# A minibinder against a bacterial corrinoid adenosyltransferase

The target, a bacterial corrinoid adenosyltransferase: MTRLADGTVSAKTHMRVECYGLVDELNSHIGLLIALLPDEALHMQSTLQLLQHELFDLGAELALPGSAQNKDVWRVTHEWTFRLEQEMDRMSQDLSPLKQFILPGGSLVAAQAHVVRTLTRRCERQVVMLGEHERLNPALLPYLNRLSDWFFVLARWLIRCEGLREVIWQKESERK

The starting binder, of 71 residues: GPHYYPGESLEDNKLIARYYVKVYLEEKGISLSEESFEKLIRLLAEGYQKDINFFRPDYLKKHIEEFVKLQ

Predicted starting complex, target first:
Amino acid sequence: MTRLADGTVSAKTHMRVECYGLVDELNSHIGLLIALLPDEALHMQSTLQLLQHELFDLGAELALPGSAQNKDVWRVTHEWTFRLEQEMDRMSQDLSPLKQFILPGGSLVAAQAHVVRTLTRRCERQVVMLGEHERLNPALLPYLNRLSDWFFVLARWLIRCEGLREVIWQKESERK
Amino acid sequence: GPHYYPGESLEDNKLIARYYVKVYLEEKGISLSEESFEKLIRLLAEGYQKDINFFRPDYLKKHIEEFVKLQ
């Protein structure tokens, strides 16, 4: 895309490059998460690889200038978000409601799931900023929003699969 | 429900909520005063800090609708 004199188009191009660059980084970290899966959770590999395919398609959609105005090239759908919600509901069946804040971590794979969660949040923030300057596929941001929550639930679910306990955040005055 | 992690920014949650509220209000043709708009943003962001399901698309629209009706 050719740079324009007022700088506005250059700023949109920079934001778009940042968006799909962050999505690529997120996808790479999901690859690391898969590599860390314990035996008890190996059945999650196919679910995580589906997310990788979806993020590849999402990134390709973000890479195309003007794709937001052409529904024929949209790849992300609301069905992807609905699936994430169903998966979270299933994982949550055996998880107790949290009554306190937790520290991210508890095991190597759970810590990586939290890294992926925060990167998903970063992607969402960057895409929100892009969306302030152009219309987006309306399914795109809901997907990223629920995906970060999905990795939060996954991190808790992995700790349970490993037979471990989450670390509860404590106020300084309450620390032993 | 799930509680907020240390390190999640209320300002980041407000940024996200602002986008969703703007989209909803435009879609419905609804106008809010600047004061009410900013109050709604704060309430949604604080709700999300307490419960990650707060931004689930169907719940989010319900939260916005309930606020708008009270204005």
């Amino acid at each position: 895309m050719t740079r324009l004199a007022d700088g506005t188009v250059s700023a949109k191009t920079h934001m778009r490059v940042e968006c799909y660059g962050l999505v690529d980084e997120l996808n790479s970290h999901i690859g690391l998460l898969i590599a860390l899966l314990p035996d008890e959770a190996l059945h999650m590999q196919s679910t995580l690889q589906l997310l990788q395919h979806e993020l590849f398609d999402l990134g390709a959609e973000l890479a195309l200038p003007g794709s937001a105005q052409n529904k024929d090239v949209w790849r992300v759908t609301h069905e992807w978000t609905f699936r994430l919600e169903q998966e979270m509901d299933r994982m949550s069946q055996d998880l107790s409601p949290l009554k306190q804040f937790i520290l991210p971590g508890g095991s190597l794979v759970a810590a990586q799931a939290h890294v992926v969660r925060t990167l998903t949040r970063r992607c969402e923030r960057q895409v929100v900023m892009l969306g302030e300057h152009e219309r987006l596929n309306p399914a795109l941001l809901p997907y990223l929003n629920r995906l970060s929550d999905w990795f939060f639930v996954l991190a808790r679910w992995l700790i349970r699969c490993e037979g471990l306990r989450e670390v509860i955040w404590q106020k300084e005055s309450e620390r032993k | 429900g799930p509680h907020y992690y240390p390190g999640e920014s209320l300002e980041d949650n407000k940024l996200i909520a602002r986008y969703y509220v703007k989209v909803y209000l435009e879609e419905k043709g609804i106008s809010l005063s600047e004061e009410s708009f900013e109050k709604l943003i704060r309430l949604l962001a604080e709700g999300y800090q307490k419960d990650i399901n707060f931004f689930r698309p169907d719940y989010l629209k319900k939260h916005i609708e309930e606020f708008v009706k009270l204005q």

The target's site was largely helical. It offered a basic stretch (R117, R121, R125), acidic groups (E85, D89, D149) and nonpolar surfaces (L141, P142, F152), along with a loop carrying L98 and F101. All structures and outcomes described here were computed, and none was tested experimentally.

Each design introduced mutations into the best binder so far, called the reference.

## 1. G to I at position 1

With G to I at position 1, affinity was predicted to stay put. Neither residue made steady contact with the target from this loop terminus, and the starting binder remained the reference.

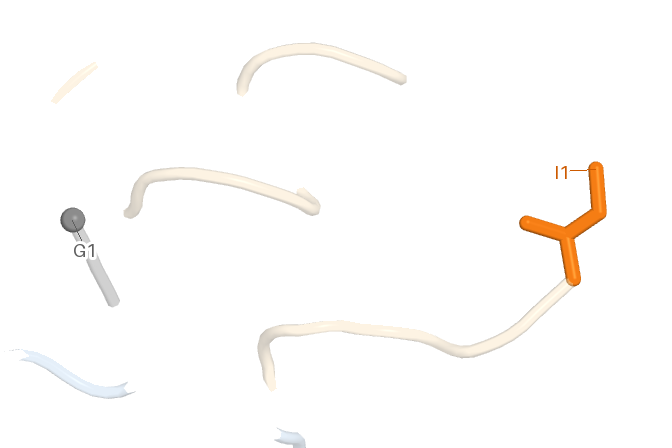
G to I at position 1, with the old residue gray and the new orange; target residues, blue in other close-ups, were too distant to draw. Only one of the repeated predictions is pictured each time, with dashes for its possible hydrogen bonds; the text counts only contacts that most of the models share.

## 2. H to Y at position 3, R to E at position 56

Against the reference, this pair was predicted to bind more weakly and was dropped. Binder H3 had grazed target L98 and F101, while R56, in another loop, had formed a salt bridge with target E85. Glutamate might have been repelled there, but the design could not be placed reliably, and neither mutation was tested alone.

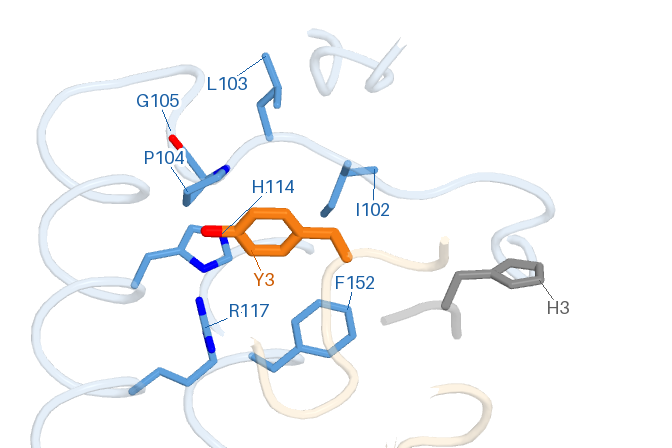
H to Y at position 3, overlaid on the reference pose, with target residues including P104, H114 and F152.

## 3. H to Q at position 3, Y to I at position 4

These loop mutations were flagged as probably neutral for predicted affinity and were not kept. Binder I4 lay against target F101 as tyrosine had, suggesting that an aliphatic group could also cover that ring. Binder Q3 found no steady partner.

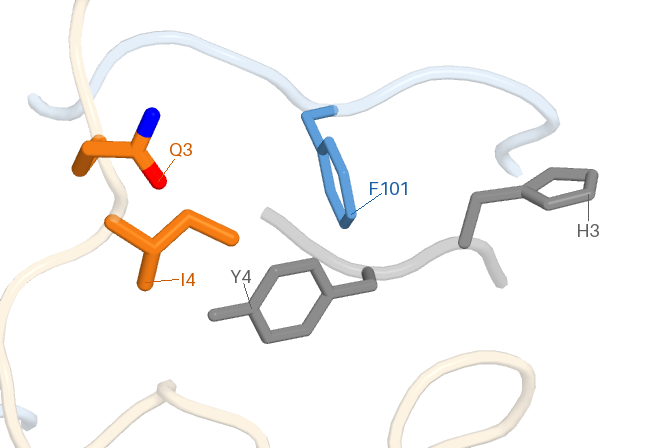
H to Q at position 3 and Y to I at position 4, with target F101.

## 4. Y to W at position 5, R to K at position 56

As for this pair, the modelled binder ended up binding about as well as before, and the reference stood. Binder W5 rested on target P104, whereas tyrosine had rested on F152. Binder K56 touched target E85 and R146 but lacked arginine's salt bridge. Gains and losses may have cancelled.

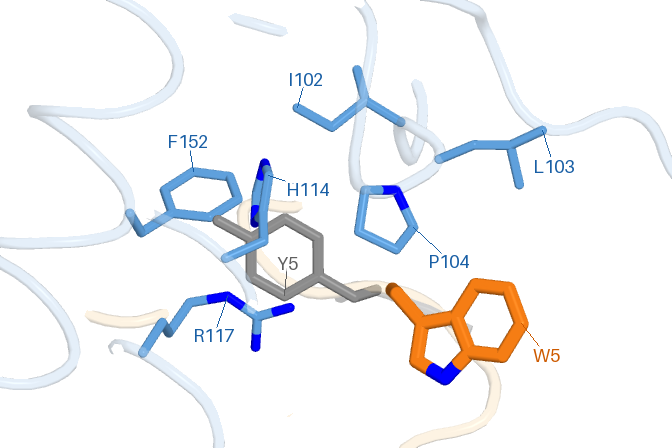
Y to W at position 5, with target residues including P104 and F152.

## 5. Y to D at position 5, D to G at position 12

Predicted affinity following these mutations turned out essentially unchanged, and neither was kept. They removed the binder's ring against target F152 and its first helix's salt bridge to target R125. The new pose was uncertain, so contacts could not explain this tolerance.

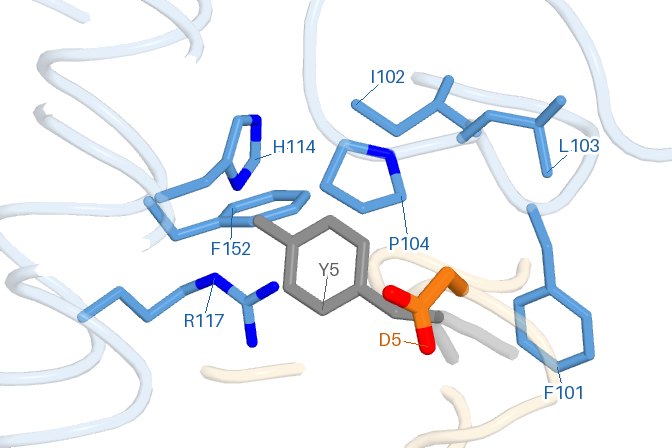
Y to D at position 5, with target residues including F101, R117 and F152.

## 6. Y to H at position 48, I to R at position 52, P to A at position 57

With these three mutations, affinity was expected to hold steady, so the reference stayed. In the binder's second helix, H48 lost tyrosine's hydrogen bonds to target R121 and D149. Binder R52 kept a backbone hydrogen bond to target R146 and reached F152, while binder A57 gained a backbone hydrogen bond to target E85, perhaps compensating.

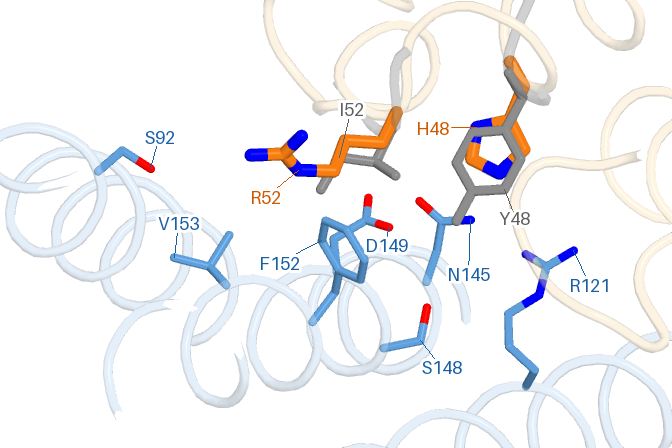
Y to H at position 48 and I to R at position 52, with target residues including R121, D149 and F152.

## 7. P to V at position 6, Y to W at position 20, I to M at position 52

Compared with the reference, this design was computed to be equivalent and was set aside. Binder W20 still covered target L141 and P142 without tyrosine's hydrogen bond, suggesting that the hydroxyl was dispensable. Binder M52 added contact with target V153, and binder V6 only brushed the target's F101 loop.

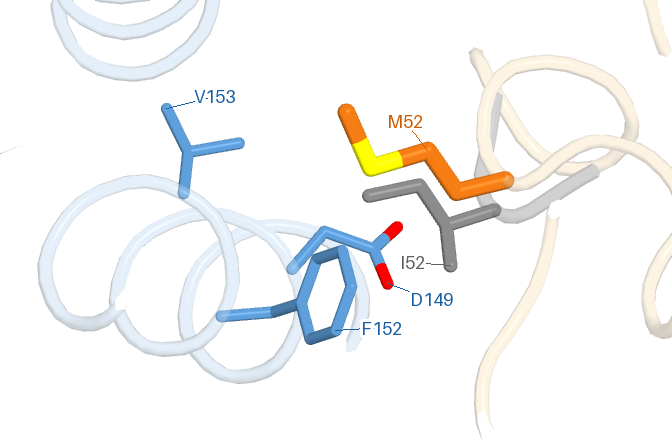
I to M at position 52, with target D149, F152 and V153.

## 8. D to L at position 12

This mutation was flagged for a predicted affinity gain, and the design became the reference. In the binder's first helix, leucine gave up the salt bridge to target R125 but lay against both R121 and R125. Arginine has a hydrocarbon stem beneath its charged tip, and covering two such stems plausibly outweighed the lost ion pair. Elsewhere, binder Y48 gained a hydrogen bond to target N145, while binder Y20 and N53 lost theirs.

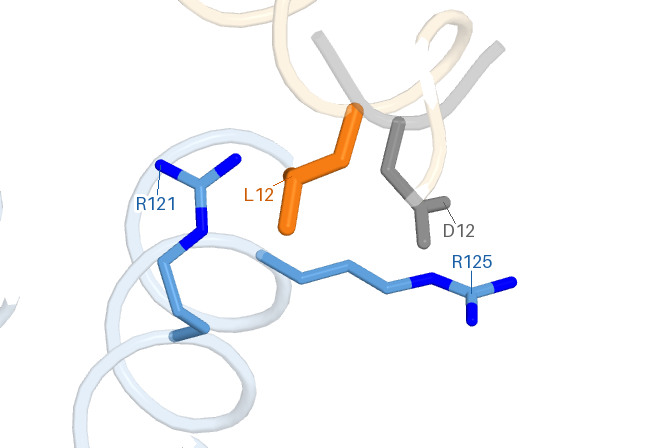
D to L at position 12, with target R121 and R125.

## 9. H to S at position 3, L to Q at position 12, N to W at position 13

As for this trio, the binder was predicted to bind far worse, and the mutations were discarded. In the reference, binder H3 had paired its backbone with target L98, L12 had covered the two arginines, and N13 had hydrogen-bonded to target R121. Tryptophan may have been too bulky there, but no reliable pose emerged and the effects could not be separated.

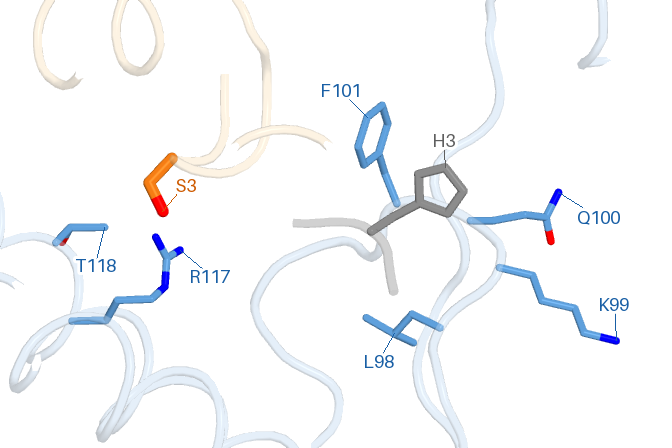
H to S at position 3, overlaid on the reference pose, with target residues including L98 and F101.

## 10. H to Y at position 3, P to A at position 6, R to S at position 56

Computed affinity following these loop mutations turned out far lower, and the reference stood. Binder P6 had rested on target F101, and binder R56 had formed salt bridges with target E85 and D89, which serine could not replace. However, the pose was uncertain, and tyrosine at position 3, shared with design 2, was also a possible cause.

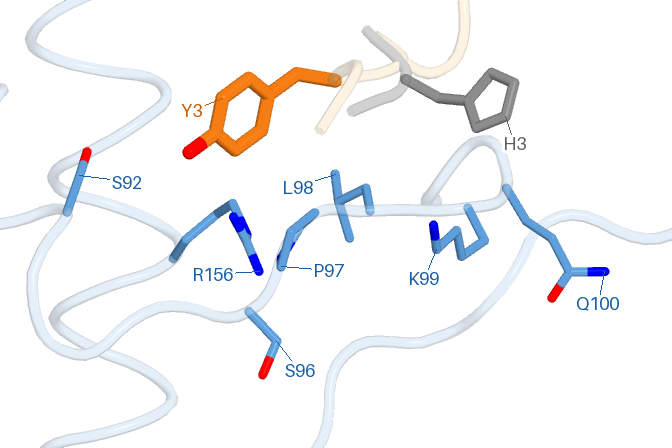
H to Y at position 3, with target residues including S92, L98 and R156.

## 11. E to N at position 8, Y to F at position 20

With this pair, affinity was predicted to increase, and both mutations were carried forward. Binder N8 surrendered glutamate's salt bridge to target R121. On the first helix, binder F20 contacted target L141, P142 and N145, where the reference's tyrosine had met only P142. Better seating of the ring was a plausible reason, though neither mutation was isolated.

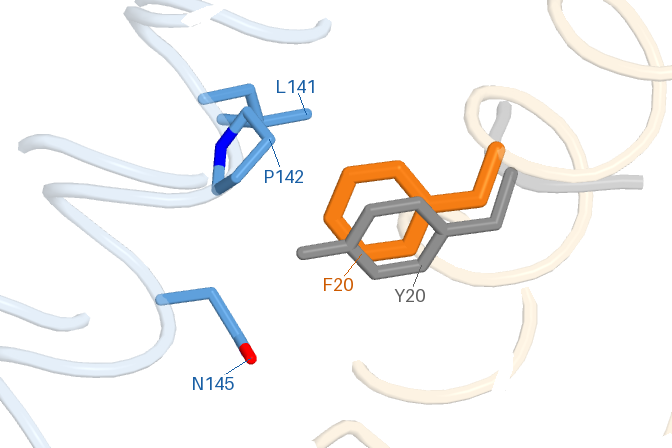
Y to F at position 20, with target L141, P142 and N145.

## 12. Y to S at position 5, L to D at position 12, P to T at position 57

Against the reference, this design was modelled as stronger and replaced it. Binder S5 abandoned tyrosine's contacts with target R117, D149 and F152, while neighbouring P6 gained contact with target R117. Binder D12 restored the salt bridge to target R125. In the third helix, binder T57 hydrogen-bonded to target E85 through both backbone and side chain. Proline has no donor in either place, so these bonds may have helped, but the gain belonged to the combination.

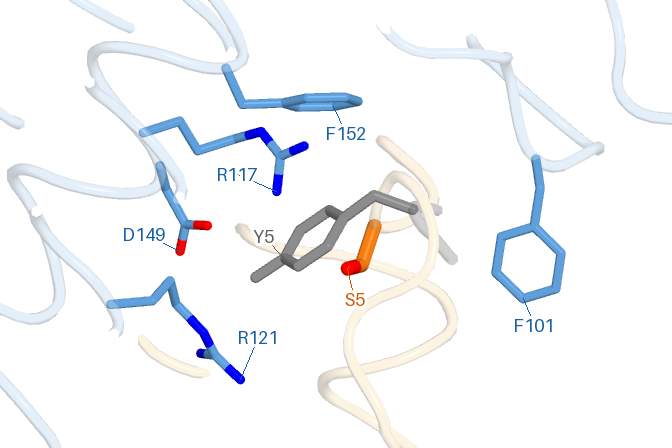
Y to S at position 5, with target residues including F101, R117 and F152.

## 13. D to I at position 12

This mutation was flagged for a predicted affinity loss and was dropped. Binder I12 touched target R125, forfeiting the salt bridge without reaching R121 as leucine had. Isoleucine branches nearer the backbone and suits helices less well, so shape may have mattered, although the surrounding binder had also changed since design 8.

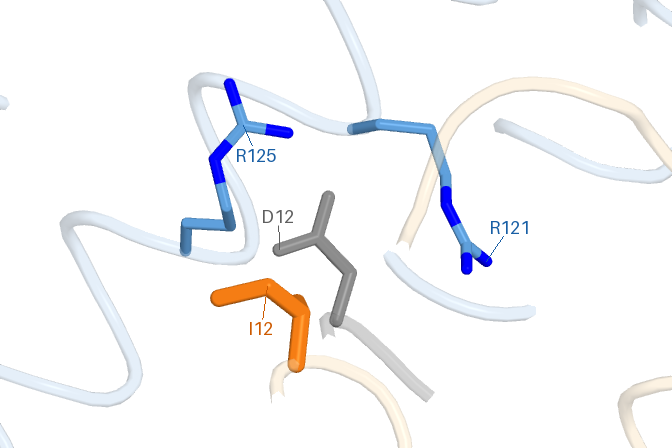
D to I at position 12, with target R121 and R125.

## 14. Y to S at position 4, N to V at position 8, D to P at position 12

As for these mutations, the modelled binder ended up binding worse, and none was kept. Binder Y4 had lain along target L98 through F101, whereas serine scarcely reached F101. Binder V8 lost contact with target R121, and binder P12 lost the salt bridge and may have strained its helix. Any of these could have contributed.

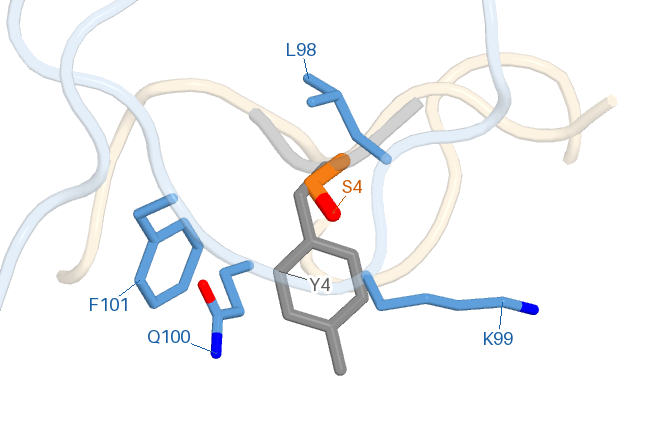
Y to S at position 4, with target L98, K99, Q100 and F101.

## 15. P to E at position 2

Predicted affinity following this loop mutation turned out about the same, so proline stayed. Binder E2 leaned on target P97, replacing a backbone hydrogen bond with target L98 in an apparently even exchange.

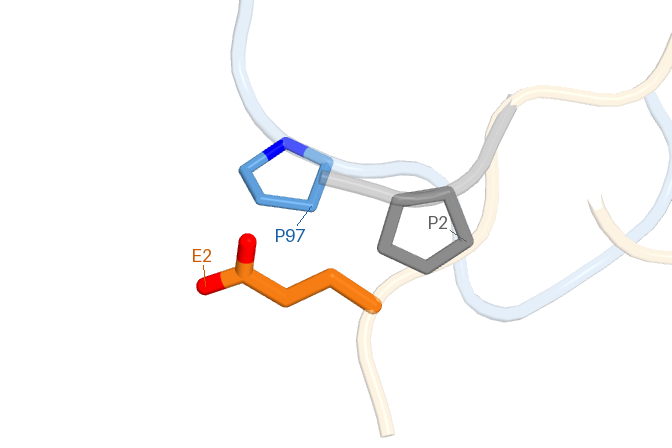
P to E at position 2, with target P97.

## 16. N to G at position 8, N to Y at position 13, R to K at position 56

With this trio, affinity was expected to decrease, and the reference was retained. Binder K56 preserved arginine's contacts with target E85 and D89, but binder G8 and Y13 both lost hold of target R121. Those losses seemed the likelier cause, even though binder I16 and Y48 gained contacts with that arginine.

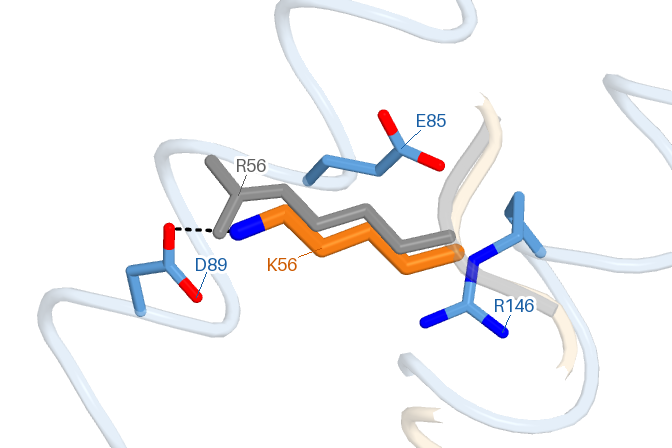
R to K at position 56, with target E85, D89 and R146.

## The resulting binder and the target's preferences

Design 12 was the best overall: GPHYSPGNSLEDNKLIARYFVKVYLEEKGISLSEESFEKLIRLLAEGYQKDINFFRTDYLKKHIEEFVKLQ

It was predicted to bind far better than the starting binder, with a confidently modelled interface. It carried S5, N8, F20 and T57, while position 12 had returned to aspartate.

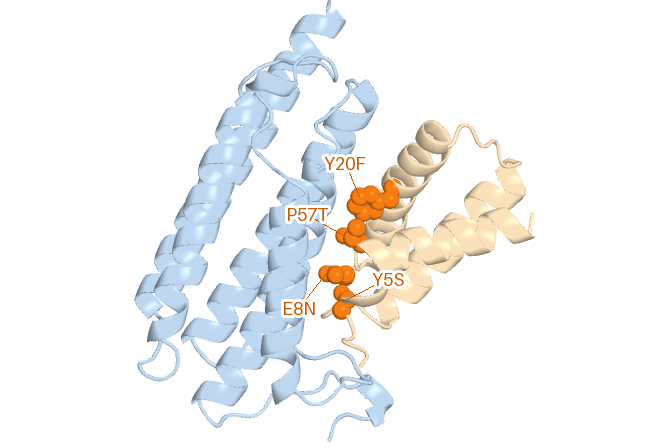
The final complex, with the target pale blue, the binder pale orange and side chains differing from the start as orange spheres.

The predictions favored a first helix with nonpolar L15, I16, Y19 and F20, the last two lying against target L141. Binder N13 supplied a compact polar partner for target R121. Position 12 accommodated leucine across target R121 and R125, or aspartate paired with R125, depending on context.

Around that helix, the favored binder laid a bulky residue at position 4 against target F101, hydrogen-bonded Y48 to target N145 and D149, and offered the backbone of position 52 to target R146. A positive side chain at position 56 and a hydrogen-bond donor at 57 met the target's acidic E85 and D89 patch.

The predictions disfavored isoleucine at binder position 12. Less certainly, because they were tried only in combinations, the residues to avoid were aromatics at 13, tyrosine at 3, serine at 4, proline at 12, and glutamate or serine at 56.